The target is inosine-5'-monophosphate dehydrogenase, represented here by this sequence: MTSSVRQLILAKGNRVHTISPEATVFEALERMAMYDIGALVVVEGERVVGIFSERDYARKVVLVGRVSRETKVREIMTDEVITVSPDTTVGECMAIMTGKRVRHLPVMEGERLAGLISIGDVVKAIMSEQEFMIAELESYITGSR

The starting design is a 79-residue minibinder: HMSAKEQRVELFGRESDALRRRLVARGASAKGRRIADIVLALFRKALIAEEDSTDPDDVDDFRILLGDVIDVLEDYILQ

Modelled complex:
Amino acid sequence: MTSSVRQLILAKGNRVHTISPEATVFEALERMAMYDIGALVVVEGERVVGIFSERDYARKVVLVGRVSRETKVREIMTDEVITVSPDTTVGECMAIMTGKRVRHLPVMEGERLAGLISIGDVVKAIMSEQEFMIAELESYITGSR
Amino acid sequence: HMSAKEQRVELFGRESDALRRRLVARGASAKGRRIADIVLALFRKALIAEEDSTDPDDVDDFRILLGDVIDVLEDYILQ
């Protein structure tokens, strides 16, 4: 588990979908549907101020009876944002996500938003690394090259 | 009653066992099953190290995170 966030972003692409905290929840849902994604980084100018997810919608809008066209993202977003750098390892990301109960980590390179990784991305990266290591070990044991 | 940590450990055990049974039933390779065990072990390690929580949403947040991990594992291994 020595793969880095930098490597993960390169593999999945570095497009990050963002939204303003002043946007409506409805607009956020439209954007998530358009790009087939489950979360958006909430930015104010260039500053990351939160994360909005389908879970926030379900728990903070639908279940409490709010109206998505009348609710602003900042009212229900997750505003305790934990970030990582491109040099953070995938294993460290797994530990952060599980320990902090977060499903997404914005990637910051200095002050610049460089990406967004999900628990799914992290799990896939771990599986790929383990699959490669197992294949190498099997080749060594059998004498194959 | 059970603490949040005890509930997370029980839920993890139940869902992990269910995944393993599905992987066997669906014909997953030994390699695939080994990969699943490694990822689940990493997840469990973080779970055990965590202290108990007073957040009323803690167990539910954990369930969703665990579900995401399991879904990705299952899809990858059985593709």

The site has a positively charged patch, formed by target Arg55, Arg59, Arg101 and Arg103, and a largely nonpolar stretch that includes target Thr98, Ile119, Val123 and Met127. The binder's third helix spans both, while its second helix reaches toward target Met94, Glu131 and Ile134.

No experiment stands behind the structures or binding outcomes here; all are computed predictions. Each candidate changes the binder and is compared with the working design, meaning the best one so far.

## Candidate 1: D57Q and F62A

What's the binding verdict on D57Q with F62A?

Prediction: Indifferent, with no real change.

On the binder's third helix, Gln57 gives up the aspartate's salt bridge to target Arg59, and Ala62 hardly reaches target Arg101, where the phenylalanine rested. Neither contact appears essential. The starting sequence remains the working design.

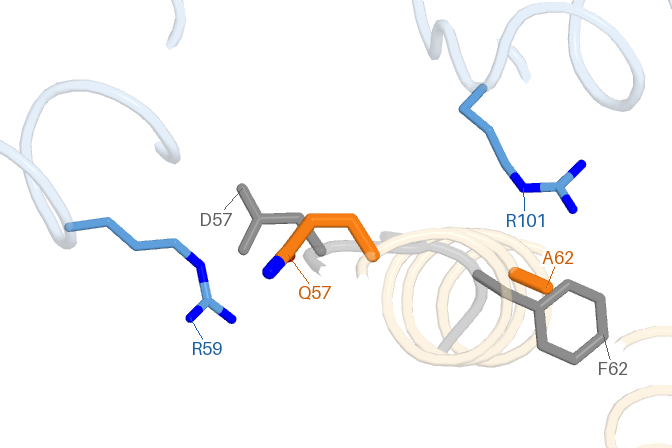
D57Q and F62A near target Arg59 and Arg101, with old side chains gray, new ones orange and target residues blue. Only one of the repeated predictions is pictured each time, with dashes for its possible hydrogen bonds; the text counts only contacts that most of the models share.

## Candidate 2: K31V

Were the binder to carry K31V, how would it fare?

Prediction: Likely on par with the working design.

Binder Lys31, on the second helix, pairs with target Glu131 and lies against target Ile134. Valine keeps only the nonpolar contact, suggesting that the salt bridge adds little. The change is not kept.

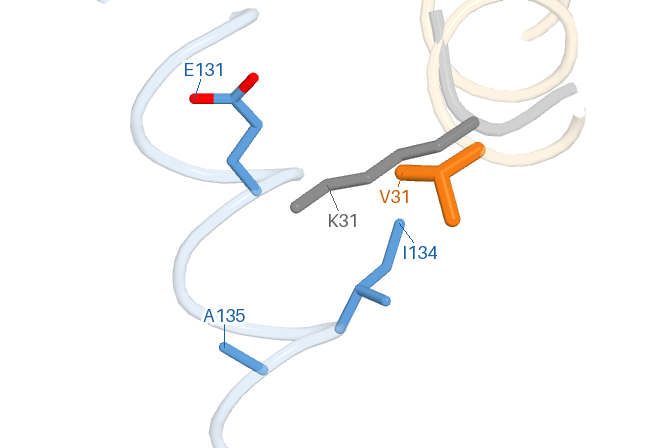
K31V beside target Glu131, Ile134 and Ala135.

## Candidate 3: L73E and Y76F

Which label fits L73E with Y76F: gain, loss or neutral?

Prediction: Loss, and a large one.

Late in the third helix, binder Leu73 covers target Val123 and Met127, while binder Tyr76 hydrogen-bonds to target Glu131. The variant cannot be placed reliably, so its contacts are unknown. A charge facing nonpolar surface is a plausible cause, though the missing tyrosine hydroxyl could contribute.

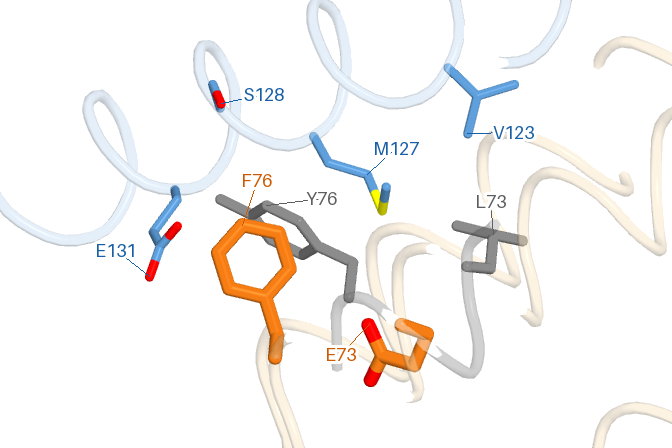
L73E and Y76F laid onto the working design's pose, near target Val123, Met127 and Glu131.

## Candidate 4: I64L and V72T

Gain, loss or no change from I64L with V72T?

Prediction: Gain.

Both sit on the binder's third helix. Its Ile64 touches target Arg55 and Arg103, whereas leucine here touches only the latter. Binder Thr72 keeps the valine's neighbors, target Gly120, Val123 and Lys124, while adding a hydroxyl. These contacts don't explain the improvement, and neither change can take the credit alone. Both enter the working design.

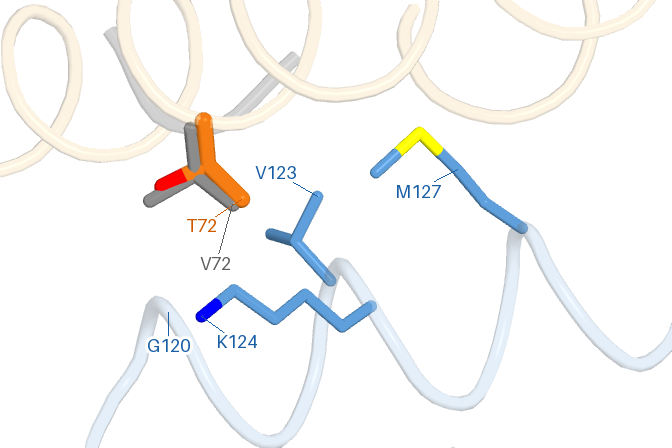
V72T among target Gly120, Val123, Lys124 and Met127.

## Candidate 5: D61Y and V69M

Does D61Y with V69M compromise binding?

Prediction: Yes, severely.

Binder Asp61 forms salt bridges with target Arg55 and Arg59, and tyrosine retains only its contact with target Arg101. Two turns along, binder Met69 keeps the valine's contact with target Val123 but loses target Ile119. Lost charge pairing and a poorer nonpolar fit may both matter.

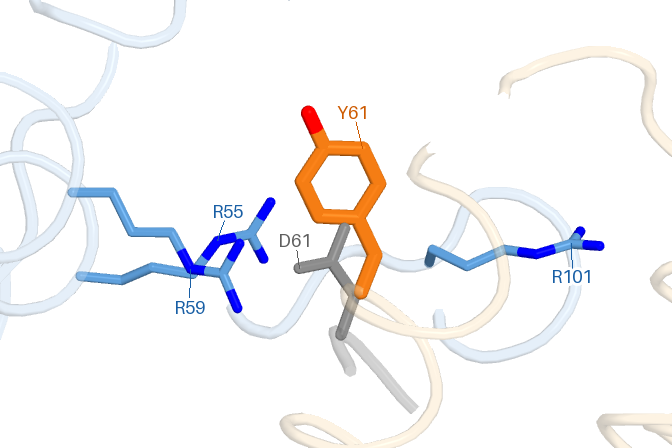
D61Y facing target Arg55, Arg59 and Arg101.

## Candidate 6: D58Y

What's the binding verdict on D58Y?

Prediction: Unfavorable, with weaker binding expected.

Early in the third helix, binder Asp58 makes a salt bridge to target Arg101. Tyrosine leans on that arginine and hydrogen-bonds to it, but a neutral side chain seems a poor substitute for the charge. Binder Leu65 also loses touch with target Thr98, although binder Ala46 now meets it.

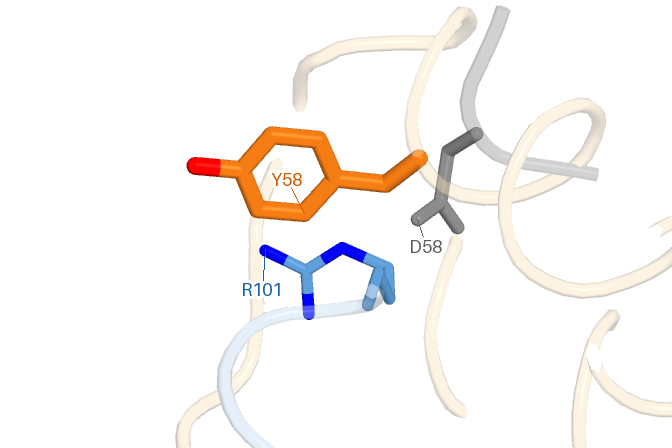
D58Y next to target Arg101.

## Candidate 7: Y76I

How would the binder fare if it carried Y76I?

Prediction: Likely level with the working design.

Isoleucine gives up the tyrosine's hydrogen bond to target Glu131 but stays on target Met127 and reaches target Lys124. Binder Ile77 also settles against that methionine, so added packing may offset the lost bond. The working design keeps its tyrosine.

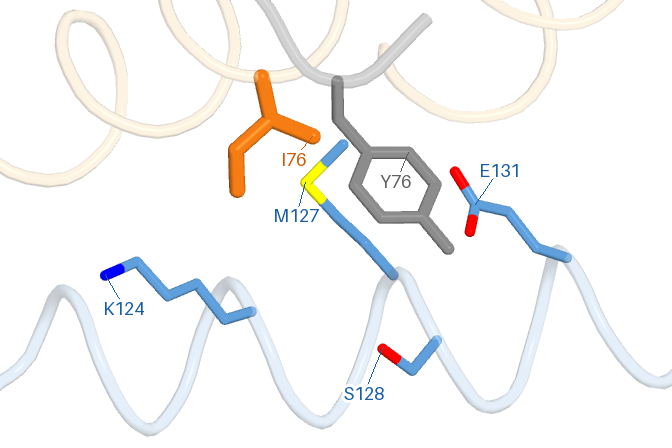
Y76I near target Lys124, Met127 and Glu131.

## Candidate 8: V39D and D57P

Is V39D with D57P a gain, a loss or neutral?

Prediction: A heavy loss.

Binder Val39, on the second helix, grazes target Val123, Ile126 and Met127, while binder Asp57 pairs with target Arg55 and Arg59. No dependable arrangement emerges for the variant. Aspartate would bring charge into greasy surroundings, and proline removes a charge and may distort the third helix. Either could be responsible.

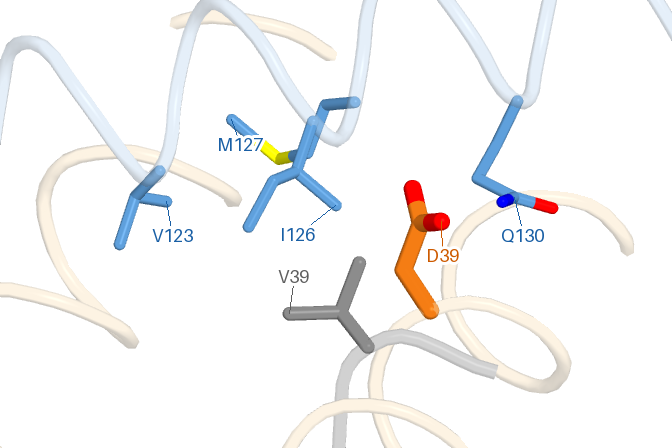
V39D near target Val123, Ile126, Met127 and Gln130.

## Candidate 9: E50M

Gain, loss or no change from E50M?

Prediction: Loss.

Binder Glu50, in the loop before the third helix, has a salt bridge to target Arg101. Methionine instead lies against that arginine and target Thr98. Elsewhere, binder Phe43 leaves target Met94 and binder Phe62 leaves target Arg101. The cost may come from the missing charge pair, these wider shifts, or both.

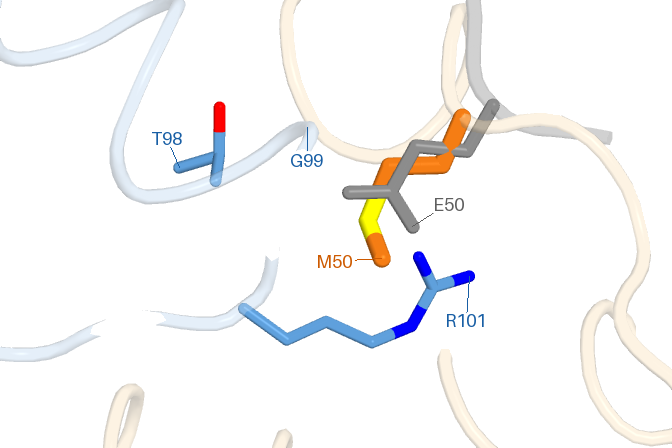
E50M beside target Thr98, Gly99 and Arg101.

## Candidate 10: E50Q and L64K

Is binding compromised by E50Q with L64K?

Prediction: Yes, and by a wide margin.

Binder Gln50 trades the glutamate's salt bridge for hydrogen bonds to target Thr98 and Arg101. Binder Lys64, replacing a leucine that rests on target Arg103, puts a positive charge close to target Arg59. Together they make the binder more positive opposite an already positive patch, which probably outweighs the new hydrogen bonds.

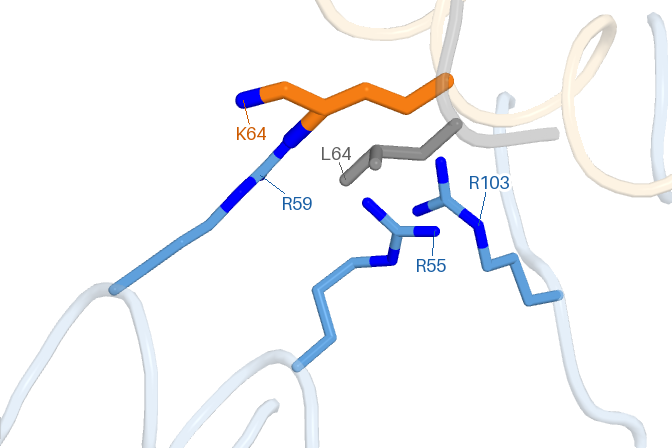
L64K among target Arg55, Arg59 and Arg103.

## Candidate 11: L73Y

What's the verdict on binding with L73Y?

Prediction: Indifferent, with binding about the same.

Tyrosine covers target Val123 and Met127 just as leucine does, suggesting that an aromatic ring can supply the nonpolar surface needed here. Contacts elsewhere come and go without evident net benefit, and the leucine stays.

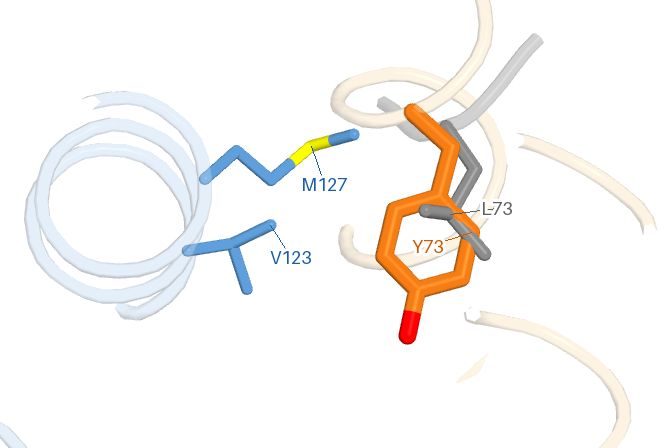
L73Y against target Val123 and Met127.

## Candidate 12: F43M

Were the binder to carry F43M, how would it compare?

Prediction: Likely better than the working design.

On the second helix, binder Phe43 touches target Met94, Thr98 and Ile119. Methionine keeps only the threonine, but binder Val39 now sits against target Val123 and Ile126, and binder Ala46 meets target Ala95. A slimmer, more flexible side chain may let the whole helix seat more closely. F43M joins the working design.

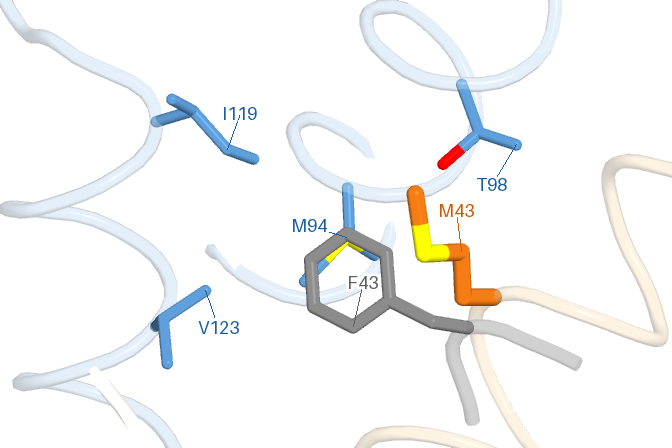
F43M with target Met94, Thr98, Ile119 and Val123.

## Candidate 13: D57V and D61W

Should D57V with D61W be labelled gain, loss or neutral?

Prediction: Loss.

Binder Asp57 pairs with target Arg59, and binder Asp61 with target Arg55 and Arg59. Valine makes no lasting contact, while tryptophan lies against the arginines without balancing their charge. Bulk apparently fails to make up for the salt bridges.

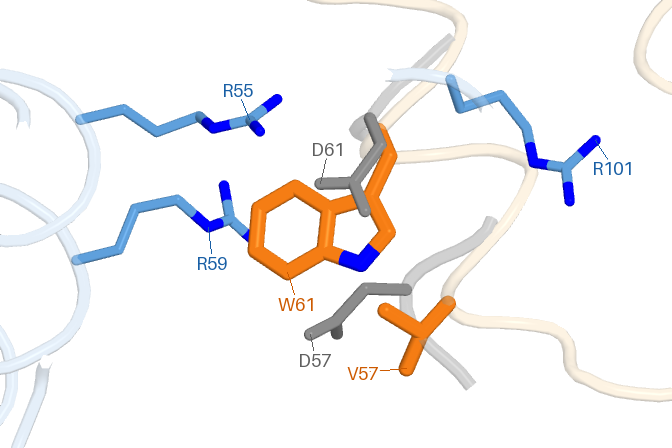
D57V and D61W near target Arg55, Arg59 and Arg101.

## Candidate 14: R34L

Gain, loss or no change from R34L?

Prediction: No change.

Binder Arg34, on the second helix, has no consistent partner on the target, and leucine only brushes target Ile134. The position seems too peripheral to matter much, and the change is not carried forward.

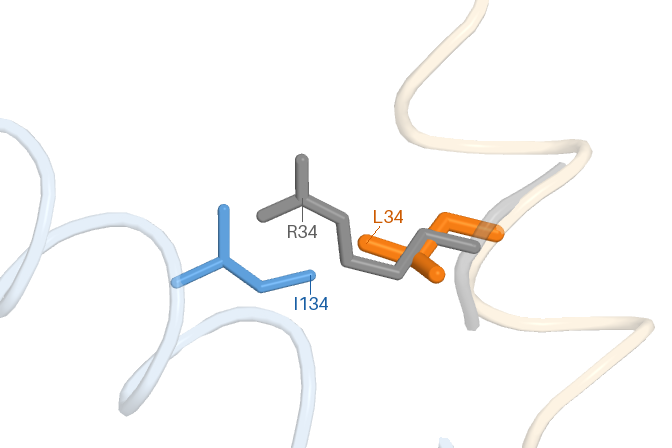
R34L near target Ile134.

## Candidate 15: D57Q

Does D57Q on its own compromise binding?

Prediction: No, binding is expected to stay intact.

Glutamine again drops the salt bridge to target Arg59 and finds no replacement. Since the charge on binder Asp57 looks dispensable, suspicion in candidate 13 leans toward D61W, though that change is not tested alone. The working design retains its aspartate.

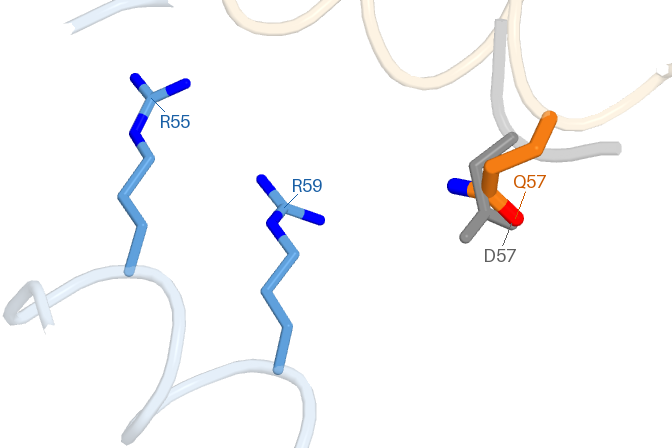
D57Q beside target Arg55 and Arg59.

## Candidate 16: L64Y and L65Q

What's the binding verdict on L64Y with L65Q?

Prediction: Strongly unfavorable, with much weaker binding expected.

Binder Tyr64 keeps the leucine's current partners, target Arg55 and Arg103. Next door, binder Leu65 nestles among target Met97, Thr98, Arg103 and Ile119. Glutamine stays packed only against the isoleucine, while hydrogen-bonding to the target backbone at Met97 and Val102. A polar group may fill this pocket poorly, but the bulkier tyrosine could share the blame.

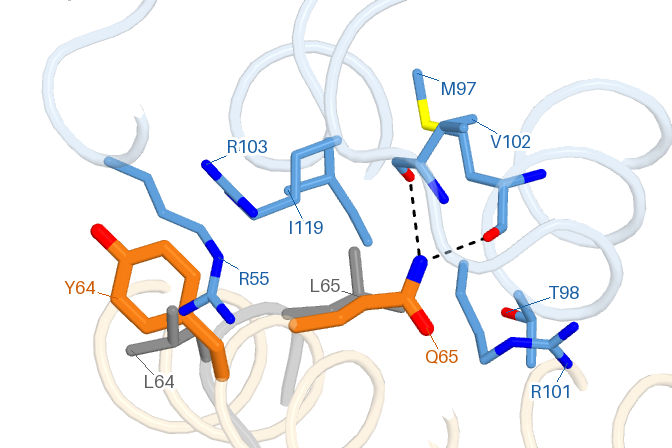
L64Y and L65Q among target Arg55, Met97, Val102, Arg103 and Ile119.

## Candidate 17: E50S

How would a binder carrying E50S fare?

Prediction: Likely on par with the working design.

Binder Glu50 now simply rests on target Gly99, which serine scarcely reaches. Its salt bridge to target Arg101 is already absent from this working design, which may explain why serine is tolerated here while methionine is costly in candidate 9. The glutamate stays.

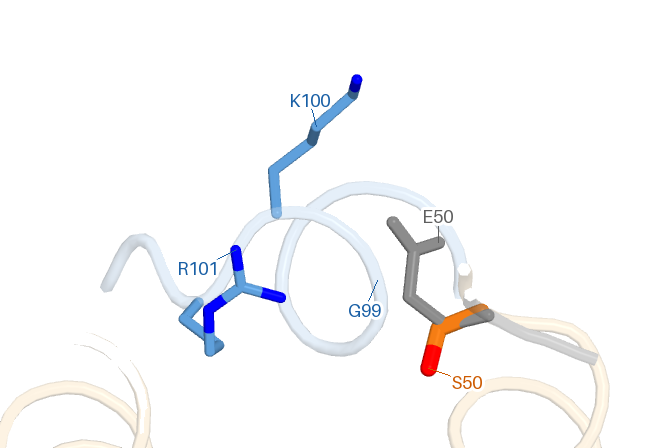
E50S near target Gly99, Lys100 and Arg101.

## Candidate 18: E50T and L73K

Which label suits E50T with L73K: gain, loss or neutral?

Prediction: A large loss.

Binder Glu50 touches target Gly99, and binder Leu73 covers target Val123 and Met127. The variant's placement is too uncertain to give new contacts. With serine tolerated at binder position 50, the likelier culprit is lysine's charge against nonpolar surface, echoing candidate 3, although neither pair isolates position 73.

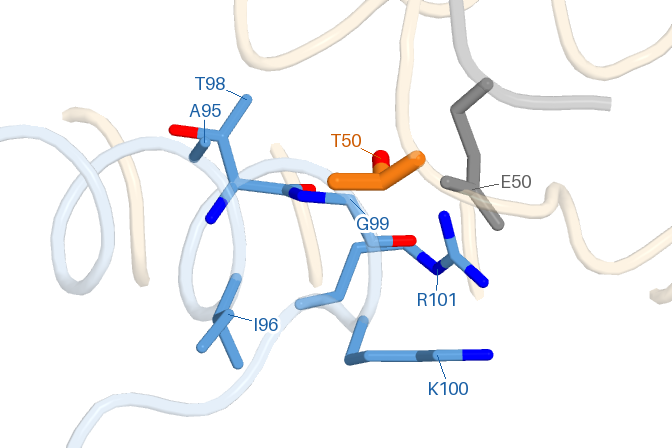
E50T laid onto the working design's pose, near target Thr98, Gly99, Lys100 and Arg101.

## Candidate 19: V39I and L65M

Gain, loss or no change from V39I with L65M?

Prediction: Loss.

Binder Ile39 keeps the valine's contact with target Ile126 but loses target Val123. Binder Met65 holds on to target Thr98, Arg103 and Ile119 but loses the leucine's contact with target Met97. Both replacements are nonpolar, so shape appears to matter at one or both positions.

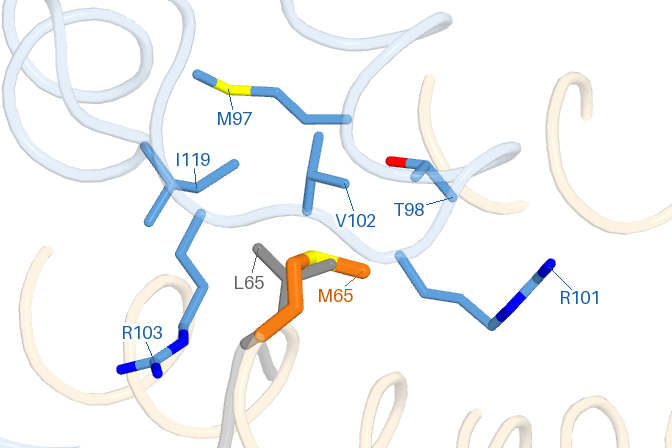
L65M among target Met97, Thr98, Arg103 and Ile119.

## The best design and what the target wants

The best design is candidate 12, which carries F43M, I64L and V72T: HMSAKEQRVELFGRESDALRRRLVARGASAKGRRIADIVLALMRKALIAEEDSTDPDDVDDFRLLLGDVIDTLEDYILQ

It is predicted to bind far better than the start, and its interface is modelled with confidence.

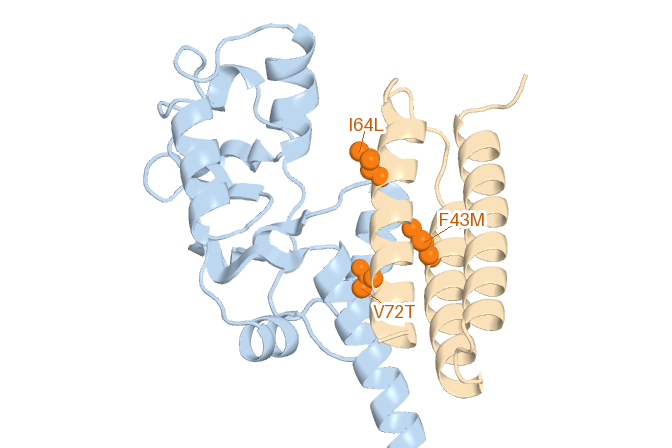
The whole final complex, with the target pale blue, the binder pale orange and side chains that differ from the start as orange spheres.

Opposite the target's arginines, the predictions favor acidic side chains. The clearest case is binder Asp58, facing target Arg101. Binder Asp61 also looks important, though it is only replaced alongside other changes, and binder Asp68 pairs with target Arg103 but goes untested.

Across the nonpolar stretch, the predictions favor well-fitting hydrophobic side chains: binder Val39, Leu65 and Val69, on the evidence of paired changes, and leucine or tyrosine at position 73. Methionine is preferred to phenylalanine at binder position 43, and binder Leu64 and Thr72 are favored as a pair. Binder positions 31, 34, 57, 62 and 76 each accept at least one substitute, as does position 50 in the best design.

The changes to avoid, by these predictions, are those that put charge at binder positions 39 or 73, a polar group at 65 or a positive charge at 64, or that swap the acids at 58 and 61 for aromatic rings. Most of these warnings come from paired changes, but they agree in favoring negative charge against the arginine patch and snug, uncharged packing beside it.